# Substitutions in an antibody Fv against a Bradyrhizobium DUF1642 protein

The target is a DUF1642 domain-containing protein from Bradyrhizobium: MPVTFKDILQAFEFADVSGGMGECHTFVCRQTGKIYYQFDDDSLQDLEEDELPDDIEDEAKYLRIPNSRDFDLGKPLVIAFVRELLPDDLDEVRYFFSKRGAYQKFKALLSRRRAIGAWHDYRNKATERALRDWCEVHSIEIVD

The starting Fv, with heavy (HC) and light (LC) chains each numbered sequentially: VH: EVTLKESGPALVKPTQTLTLTCTFSGFPELFFLVVAGWIRQPPGKALEWLANILGKREKVYNPSLKNRLTISKDTSKNQVVLTMTNMDPVDTATYYCARFRNGAFSVWGQGTMVTVSS VL: DIQMTQSPSSLSASVGDRVTITCLASEDINKALAWYQQKPGKAPKLLIYAADKLQSGVPSRFSGSGSGTDYTLTISSLQPEDFATYYCQQSYKIPYTFGGGTKVEIK

Computed backbone of the complex, before any changes:
Amino acid sequence: MPVTFKDILQAFEFADVSGGMGECHTFVCRQTGKIYYQFDDDSLQDLEEDELPDDIEDEAKYLRIPNSRDFDLGKPLVIAFVRELLPDDLDEVRYFFSKRGAYQKFKALLSRRRAIGAWHDYRNKATERALRDWCEVHSIEIVD
Amino acid sequence: EVTLKESGPALVKPTQTLTLTCTFSGFPELFFLVVAGWIRQPPGKALEWLANILGKREKVYNPSLKNRLTISKDTSKNQVVLTMTNMDPVDTATYYCARFRNGAFSVWGQGTMVTVSS
Amino acid sequence: DIQMTQSPSSLSASVGDRVTITCLASEDINKALAWYQQKPGKAPKLLIYAADKLQSGVPSRFSGSGSGTDYTLTISSLQPEDFATYYCQQSYKIPYTFGGGTKVEIK
């Protein structure tokens, strides 16, 4: 029952981005590798081409794909990036996280340092590693 | 190079709870992404996998022991902790922590012998 | 649970011998197979992962092969330091399971 890594990553990214507008949870079927999208908005759910299985909550059959918070891809990753690629800004970035709006301040810093691209590459590599490790830990067979 | 060291009690009485700590040392990059696990080996017997952890929240347990096991990670201390409840003499074993990578346990601690005796 | 059956359970060999150890999985594990070496009183050491990939720092006399349910560890020319117990382990399905071990002794 292999699944493509591309499909796992697309599901992760979609659910991660959509959280601000309403919850989307994504699931991989352990037996078939098929990915299902569950929305808390019925109108969005009705638009989804693949019908959500009635037993989607059966953890023996379907495994929920984690979000970035589940992998600690927030503050720890930002600090690791800054330590490696923007070391002169490390103390300032640590200060951001002692206050509200840390991510907005971090994104502003990235713009000032012309480091938005480098940050995206760094985050994408860390996300891929976490998702591949997650698949291995849960014995989800991946094809590329 | 990453090294691992187990710490905890050498002797536990039946019914007590065992807590073992694995400390990562060396130059661990991105410890919060390191997949770690626990494996035990009774004297003279084969190895038995207990649990793996990825991040703080993604945990998998050996189903035969899942109601007795808790695994957690403290990224501030570079530590992974295993708790096992209701210990019994059959749980006497050497307990290892290890890094899980590429479907295998690539780096192991030296192990800590835990004896459960009435 | 996937059962891993190793054979032989023990063998005697001389330095320089070619040694072959087999591991049978109770179902197809699609090369999700690792080999470990363990000496008395020591932790296991990873030799081979993904059935045939050599772990960094492991001598090239060690090799792995196989697919489906049948897997083999080969030591092309046994050295004095290779007398140990060898374990296979599958990572295809939880719970991860180990073979019973193969003890390689001096003849």
């Amino acid at each position: 029952m292999p699944v493509t890594f591309k499909d796992i990553l697309q599901a992760f990214e979609f659910a991660d981005v959509s959280g601000g507008m309403g919850e989307c949870h994504t699931f991989v079927c352990r037996q078939t590798g098929k990915i299902y999208y569950q929305f808390d908005d019925d109108s969005l759910q009705d638009l989804e081409e693949d019908e959500l299985p009635d037993d989607i909550e059966d953890e023996a059959k379907y495994l929920r794909i984690p979000n970035s918070r589940d992998f600690d891809l927030g503050k720890p990753l930002v600090i690791a990036f800054v330590r490696e690629l923007l070391p002169d800004d490390l103390d300032e970035v640590r200060y951001f996280f002692s206050k509200r709006g840390a991510y907005q301040k971090f994104k502003a810093l990235l713009s000032r340092r012309r480091a938005i691209g480098a940050w995206h590459d760094y985050r994408n590599k860390a996300t891929e590693r976490a998702l591949r490790d997650w698949c291995e830990v849960h014995s989800i067979e991946i094809v590329d | 190079e990453v090294t691992l060291k187990e710490s905890g009690p050498a002797l536990v009485k039946p019914t007590q709870t065992l807590t073992l700590t694995c400390t990562f040392s060396g130059f661990p990059e991105l410890f919060f992404l390191v997949v770690a696990g626990w494996i035990r080996q009774p004297p003279g017997k084969a190895l038995e996998w207990l649990a793996n952890i990825l991040g703080k929240r993604e945990k998998v347990y050996n189903p035969s022991l899942k109601n007795r096991l808790t695994i957690s990670k403290d990224t501030s201390k570079n530590q992974v902790v295993l708790t096992m409840t209701n210990m019994d003499p059959v749980d006497t074993a050497t307990y290892y922590c290890a890094r899980f990578r590429n479907g295998a346990f690539s780096v192991w601690g030296q192990g800590t012998m835990v004896t459960v005796s009435s | 649970d996937i059962q891993m059956t190793q054979s032989p359970s023990s063998l005697s060999a001389s330095v320089g011998d070619r040694v072959t150890i087999t591991c049978l999985a109770s179902e197809d594990i699609n090369k999700a197979l690792a080999w470990y070496q363990q000496k008395p009183g020591k932790a296991p050491k990873l030799l081979i992962y993904a059935a045939d990939k050599l772990q960094s720092g492991v001598p090239s006399r060690f090799s792995g092969s196989g697919s489906g349910t049948d897997y083999t560890l080969t030591i092309s020319s046994l050295q004095p330091e290779d007398f140990a117990t060898y374990y296979c382990q599958q990572s295809y399905k939880i719970p991860y399971t180990f073979g019973g071990g193969t003890k390689v002794e001096i003849k």

All structures and binding outcomes here are computed predictions, not measurements.

## Variant 1

If LC K93Q + I94P were made, binding would probably be severely compromised. In the starting design, LC K93 hydrogen-bonds through its backbone to target S139, and LC I94 rests against target H138. The variant has no reliable modelled pose. Proline may distort this loop, although its effect is not isolated. The starting design remains the incumbent.

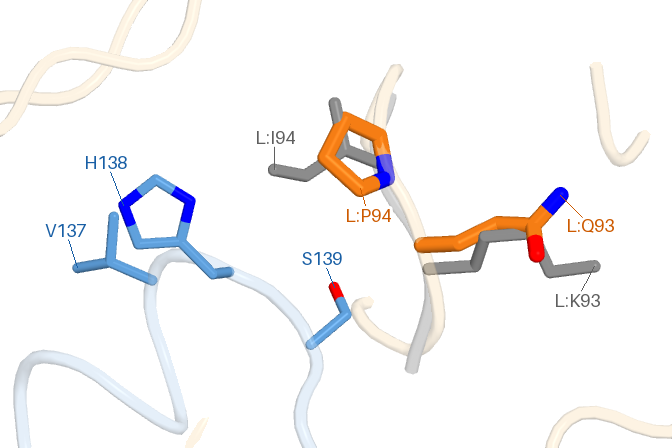
LC K93Q + I94P beside target H138 and S139, with old side chains gray, new ones orange and target residues blue. Throughout, dashed lines are the polar contacts of just the one model drawn; a bond that most other predictions lack is treated as absent in the text.

## Variant 2

The binder bearing LC Y92R + Y96H is predicted to outperform the incumbent. LC position 92 trades a backbone hydrogen bond to target S139 for a salt bridge with target E141. LC Y96 hydrogen-bonds to the backbone of target E136 and V137, which histidine only grazes. HC E58 also gains a hydrogen bond to target H138. The new charge pair plausibly helps offset the lost bonds, and both substitutions carry forward.

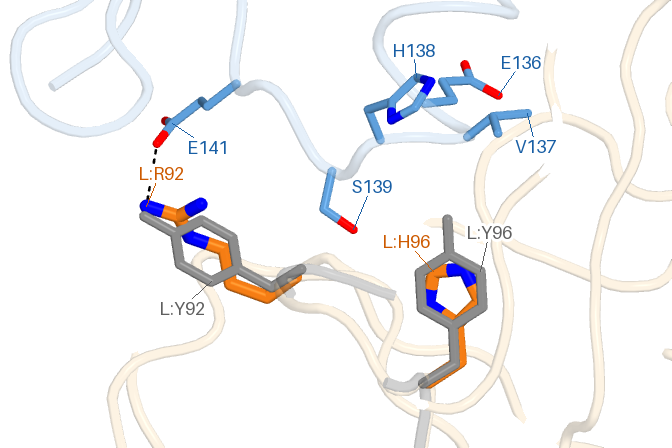
LC Y92R + Y96H near target E136, V137, S139 and E141.

## Variant 3

Consider HC E29M + L54R. Relative to the incumbent, predicted affinity is sharply lowered. HC E29 has no stable contact, but HC L54 lies against target F71, D133 and W134. No dependable pose emerges, perhaps because a long, charged arginine fits poorly against the two aromatic rings.

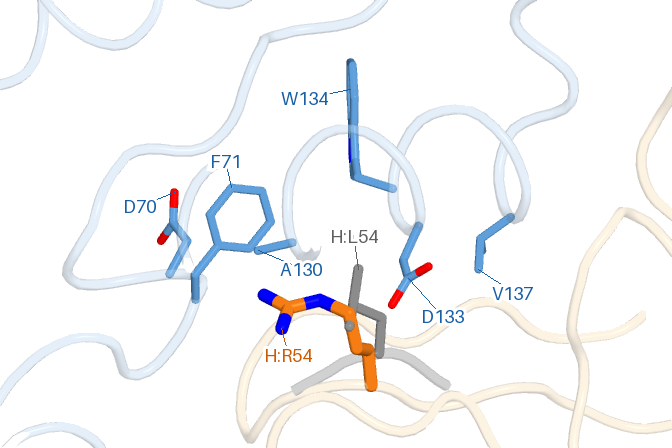
HC L54R among target F71, D133 and W134.

## Variant 4

HC R57K + E58K greatly weakens predicted affinity. HC R57 forms a salt bridge with target D70, while HC E58 touches target P66 and hydrogen-bonds to W134 and H138. The variant cannot be placed with confidence. Charge reversal at HC 58 is the likelier cause, since lysine cannot accept hydrogen bonds as a carboxylate does.

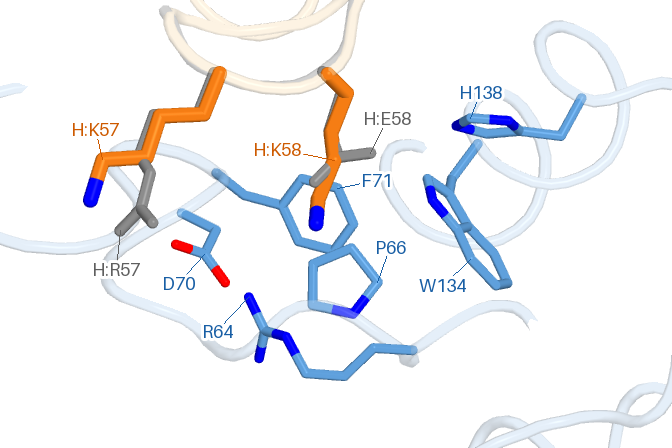
HC R57K + E58K laid onto the incumbent's pose, near target D70, W134 and H138.

## Variant 5

With HC E29G + V60L, the modelled hold on the target is looser. HC G29 only brushes target A80, and HC L60 meets target V137 and H138 as valine does. HC E58 loses its bond to target H138, and HC F32 its contact with target D72. New interactions, including a salt bridge from HC E58 to target R64, apparently fail to compensate.

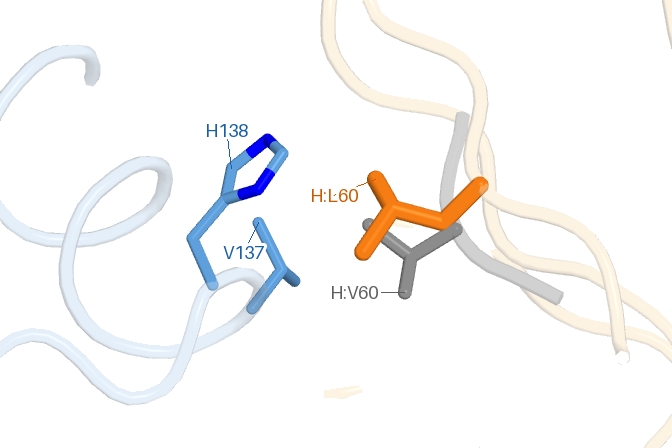
HC V60L beside target V137 and H138.

## Variant 6

If HC V35L + LC R92N were made, binding would probably suffer greatly. HC V35 sits against target D133 and V137, and LC R92 pairs with target E141. Asparagine removes that positive charge, and leucine may crowd the target helix, but the variant has no trustworthy pose to distinguish these explanations.

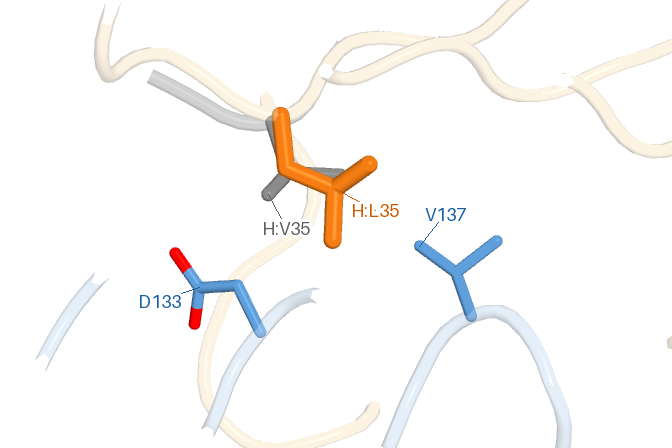
HC V35L beside target D133 and V137.

## Variant 7

The binder bearing HC E29Y + F32V is predicted to underperform the incumbent. HC Y29 gains contact with target R83. HC V32 keeps phenylalanine's contacts with target D72 and P76 but no longer reaches L77, and HC E58 loses its bond to target H138. These losses may outweigh the tyrosine's contribution.

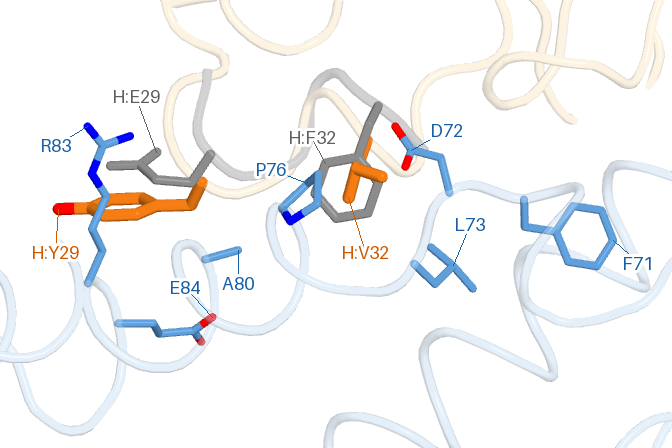
HC E29Y + F32V near target D72, P76 and R83.

## Variant 8

Consider HC R57K + G103L. Predicted affinity rises above the incumbent's. HC K57 preserves the salt bridge with target D70, which supports blaming HC E58K in variant 4. HC L103 keeps glycine's backbone hydrogen bond to target E136 and adds packing against that residue, while HC L33 gains contact with target F71 and L73. The extra packing may explain the gain, and both substitutions are kept.

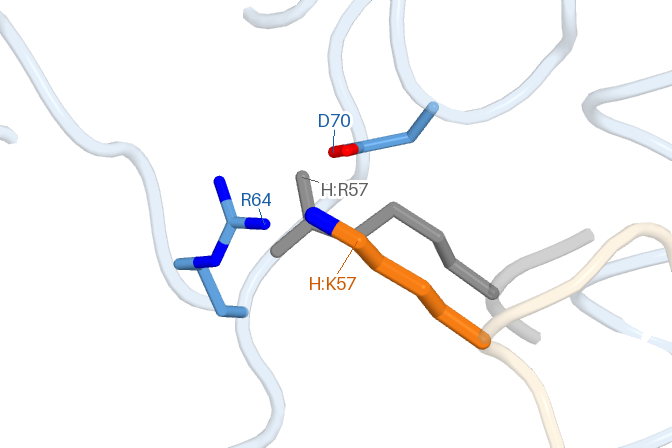
HC R57K near target R64 and D70.

## Variant 9

HC F32N + V60T improves predicted affinity. HC N32 gives up the ring's contacts with target P76 and L77, stays against D72, and hydrogen-bonds to the backbone of D70 and F71. HC T60, similar in shape to valine, retains contact with target V137 and H138 and adds a hydrogen bond to the V137 backbone.

Nearby, HC E29 now meets target I79 and forms a salt bridge with R94, and HC L30 reaches target L77. Small polar side chains seem to suit these accessible stretches of target backbone. This variant becomes the incumbent.

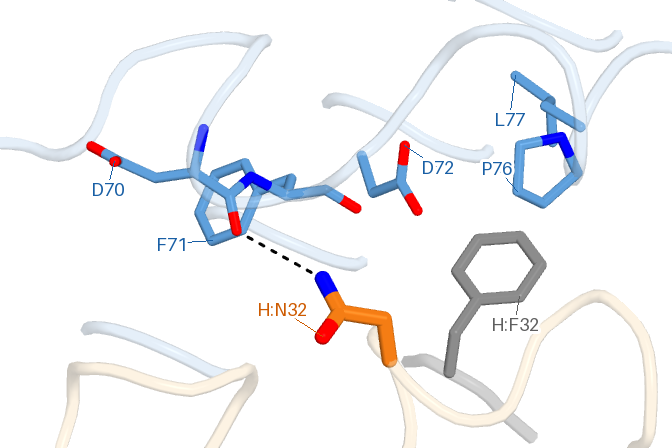
HC F32N near target D70, F71, D72, P76 and L77.

## Variant 10

With HC N32S + LC I94L, the modelled hold is about the same. HC S32 hydrogen-bonds to target D72 in place of the D70 and F71 backbone. LC L94 leaves target H138 and only skims V137 and S139. HC L30 gains target P76, while HC E29 loses target I79 and R94, and HC L33 loses target L73. The contacts do not explain why these losses cost so little. The incumbent stays.

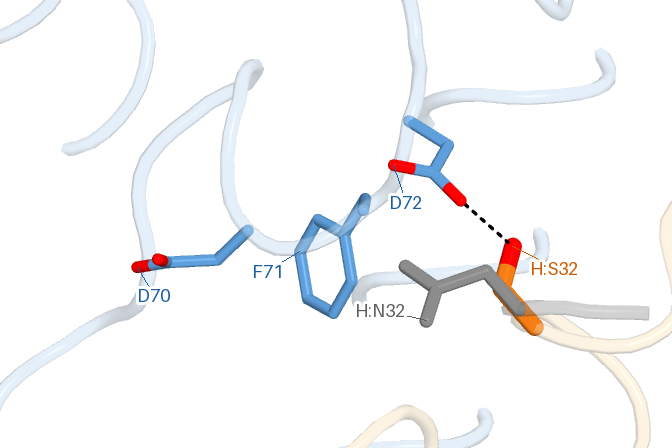
HC N32S beside target D70, F71 and D72.

## Variant 11

If HC N32I + E58S were made, binding would probably be compromised. HC I32 still touches target D72, but its side chain cannot form hydrogen bonds. HC S58 merely rests against target H138, lacking glutamate's hydrogen bonds and its reach to P66 and W134. HC T60 also loses its bond to target V137. The thinner polar network is a likely cause.

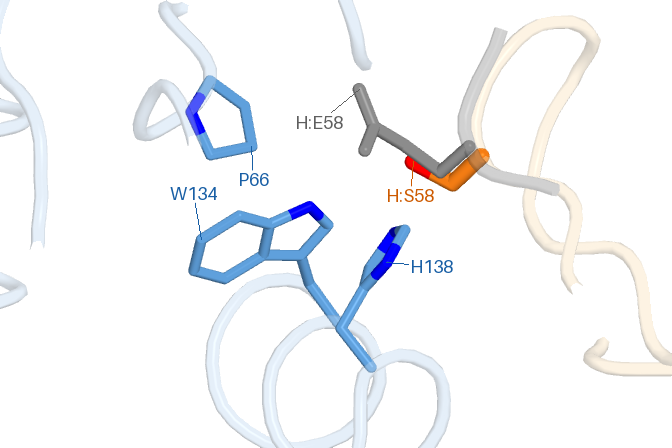
HC E58S near target P66, W134 and H138.

## Variant 12

The binder bearing HC T60H + F100M is predicted to fall far short of the incumbent. HC T60 and F100 both contact target V137, with target H138 and E136 as their respective additional partners. No convincing pose results. Histidine may be too bulky for threonine's place, and methionine may pack less well than a flat ring.

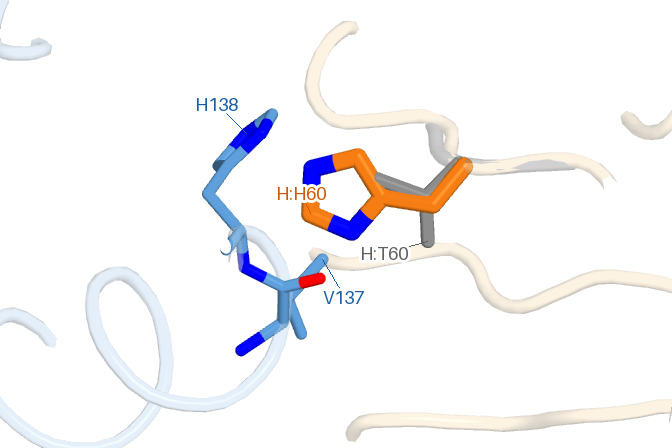
HC T60H laid onto the incumbent's pose, beside target V137 and H138.

## Variant 13

Consider HC V35Y + T60V. Computed affinity drops steeply, and the pose becomes uncertain. HC V60 lacks the hydroxyl for bonding to target V137, yet earlier incumbents accommodate it. Suspicion therefore falls on HC Y35, which, like leucine in variant 6, may overfill the space against target D133 and V137.

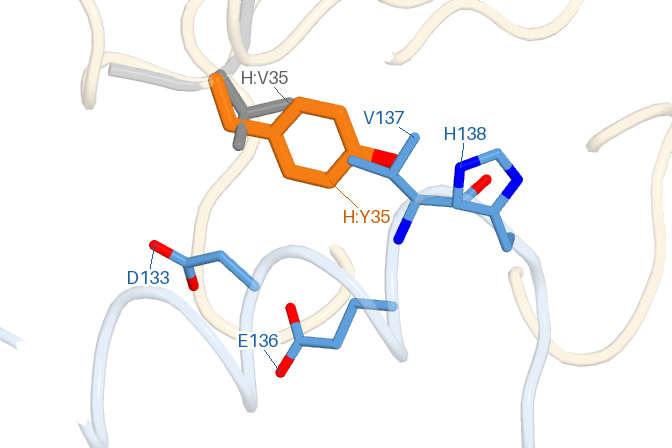
HC V35Y laid onto the incumbent's pose, near target D133 and V137.

## Variant 14

HC N32A + L103G greatly weakens expected affinity. HC A32 retains contact with target D72 but loses the hydrogen bonds to D70 and F71. HC G103 keeps its backbone bond to target E136 without leucine's packing, and HC E29 loses target I79 and R94. Trimming both side chains probably weakens two separate parts of the interface.

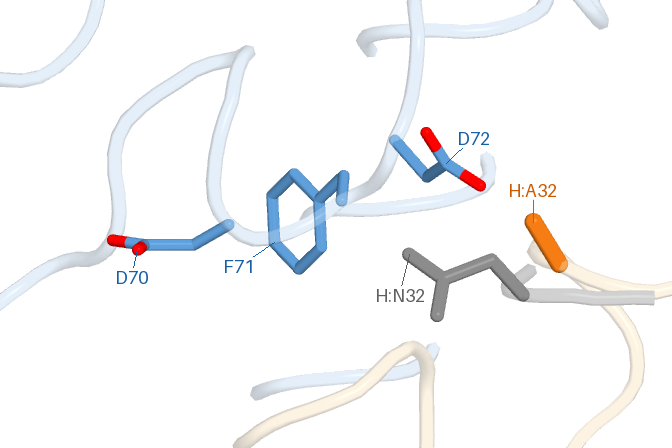
HC N32A beside target D70, F71 and D72.

## Variant 15

With HC E58H + R101W, the modelled hold is far looser. Replacing HC R101 removes a positive charge close to target R129, but no reliable pose remains. Histidine may fail to reproduce the bonds from HC E58 to target W134 and H138, or tryptophan may not fit.

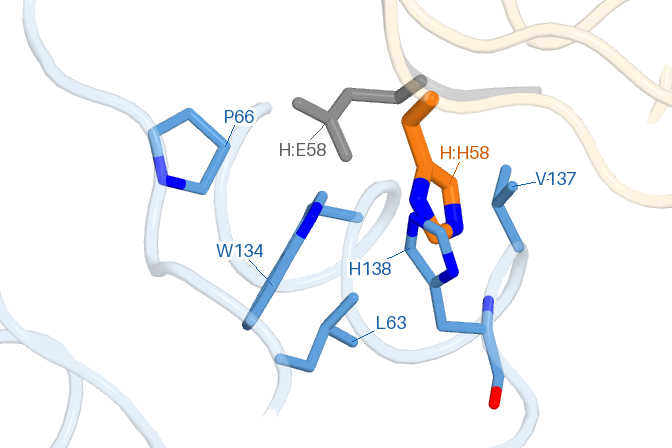
HC E58H laid onto the incumbent's pose, near target P66, W134 and H138.

## What the predictions favor

The best design is variant 9, predicted to bind far better than the start. It carries HC F32N + R57K + V60T + G103L and LC Y92R + Y96H.

Its sequence is: VH: EVTLKESGPALVKPTQTLTLTCTFSGFPELFNLVVAGWIRQPPGKALEWLANILGKKEKTYNPSLKNRLTISKDTSKNQVVLTMTNMDPVDTATYYCARFRNLAFSVWGQGTMVTVSS VL: DIQMTQSPSSLSASVGDRVTITCLASEDINKALAWYQQKPGKAPKLLIYAADKLQSGVPSRFSGSGSGTDYTLTISSLQPEDFATYYCQQSRKIPHTFGGGTKVEIK

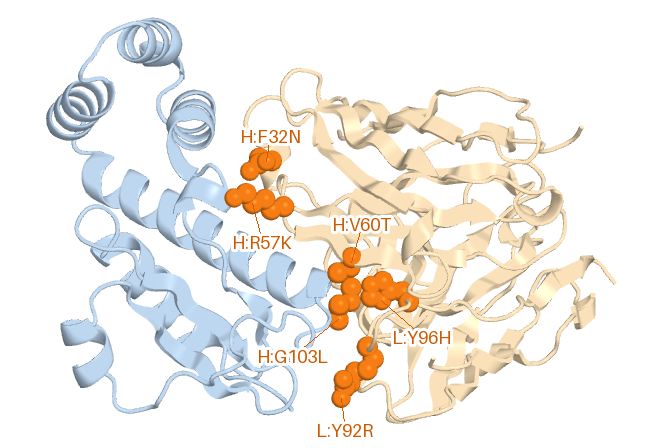
The final complex, with the target pale blue, the binder pale orange and side chains that differ from the start as orange spheres.

The predictions favor a hydrophobic center: compact HC V35 and aliphatic HC L54 against the target patch of F71, D133, W134 and V137, with HC F100 and L103 against target E136. Around it, they favor small polar residues at HC 32 and 60, and glutamate at HC 58 for target W134 and H138. Complementary charges complete the interface, with HC K57 facing target D70, LC R92 facing target E141, and HC E29 facing target R83 and R94.

Because substitutions come in pairs, individual preferences remain inferences. The predictions argue against extra bulk at HC 35 or 60, arginine at HC 54, replacing HC E58, small or branched nonpolar residues at HC 32, and proline at LC 94.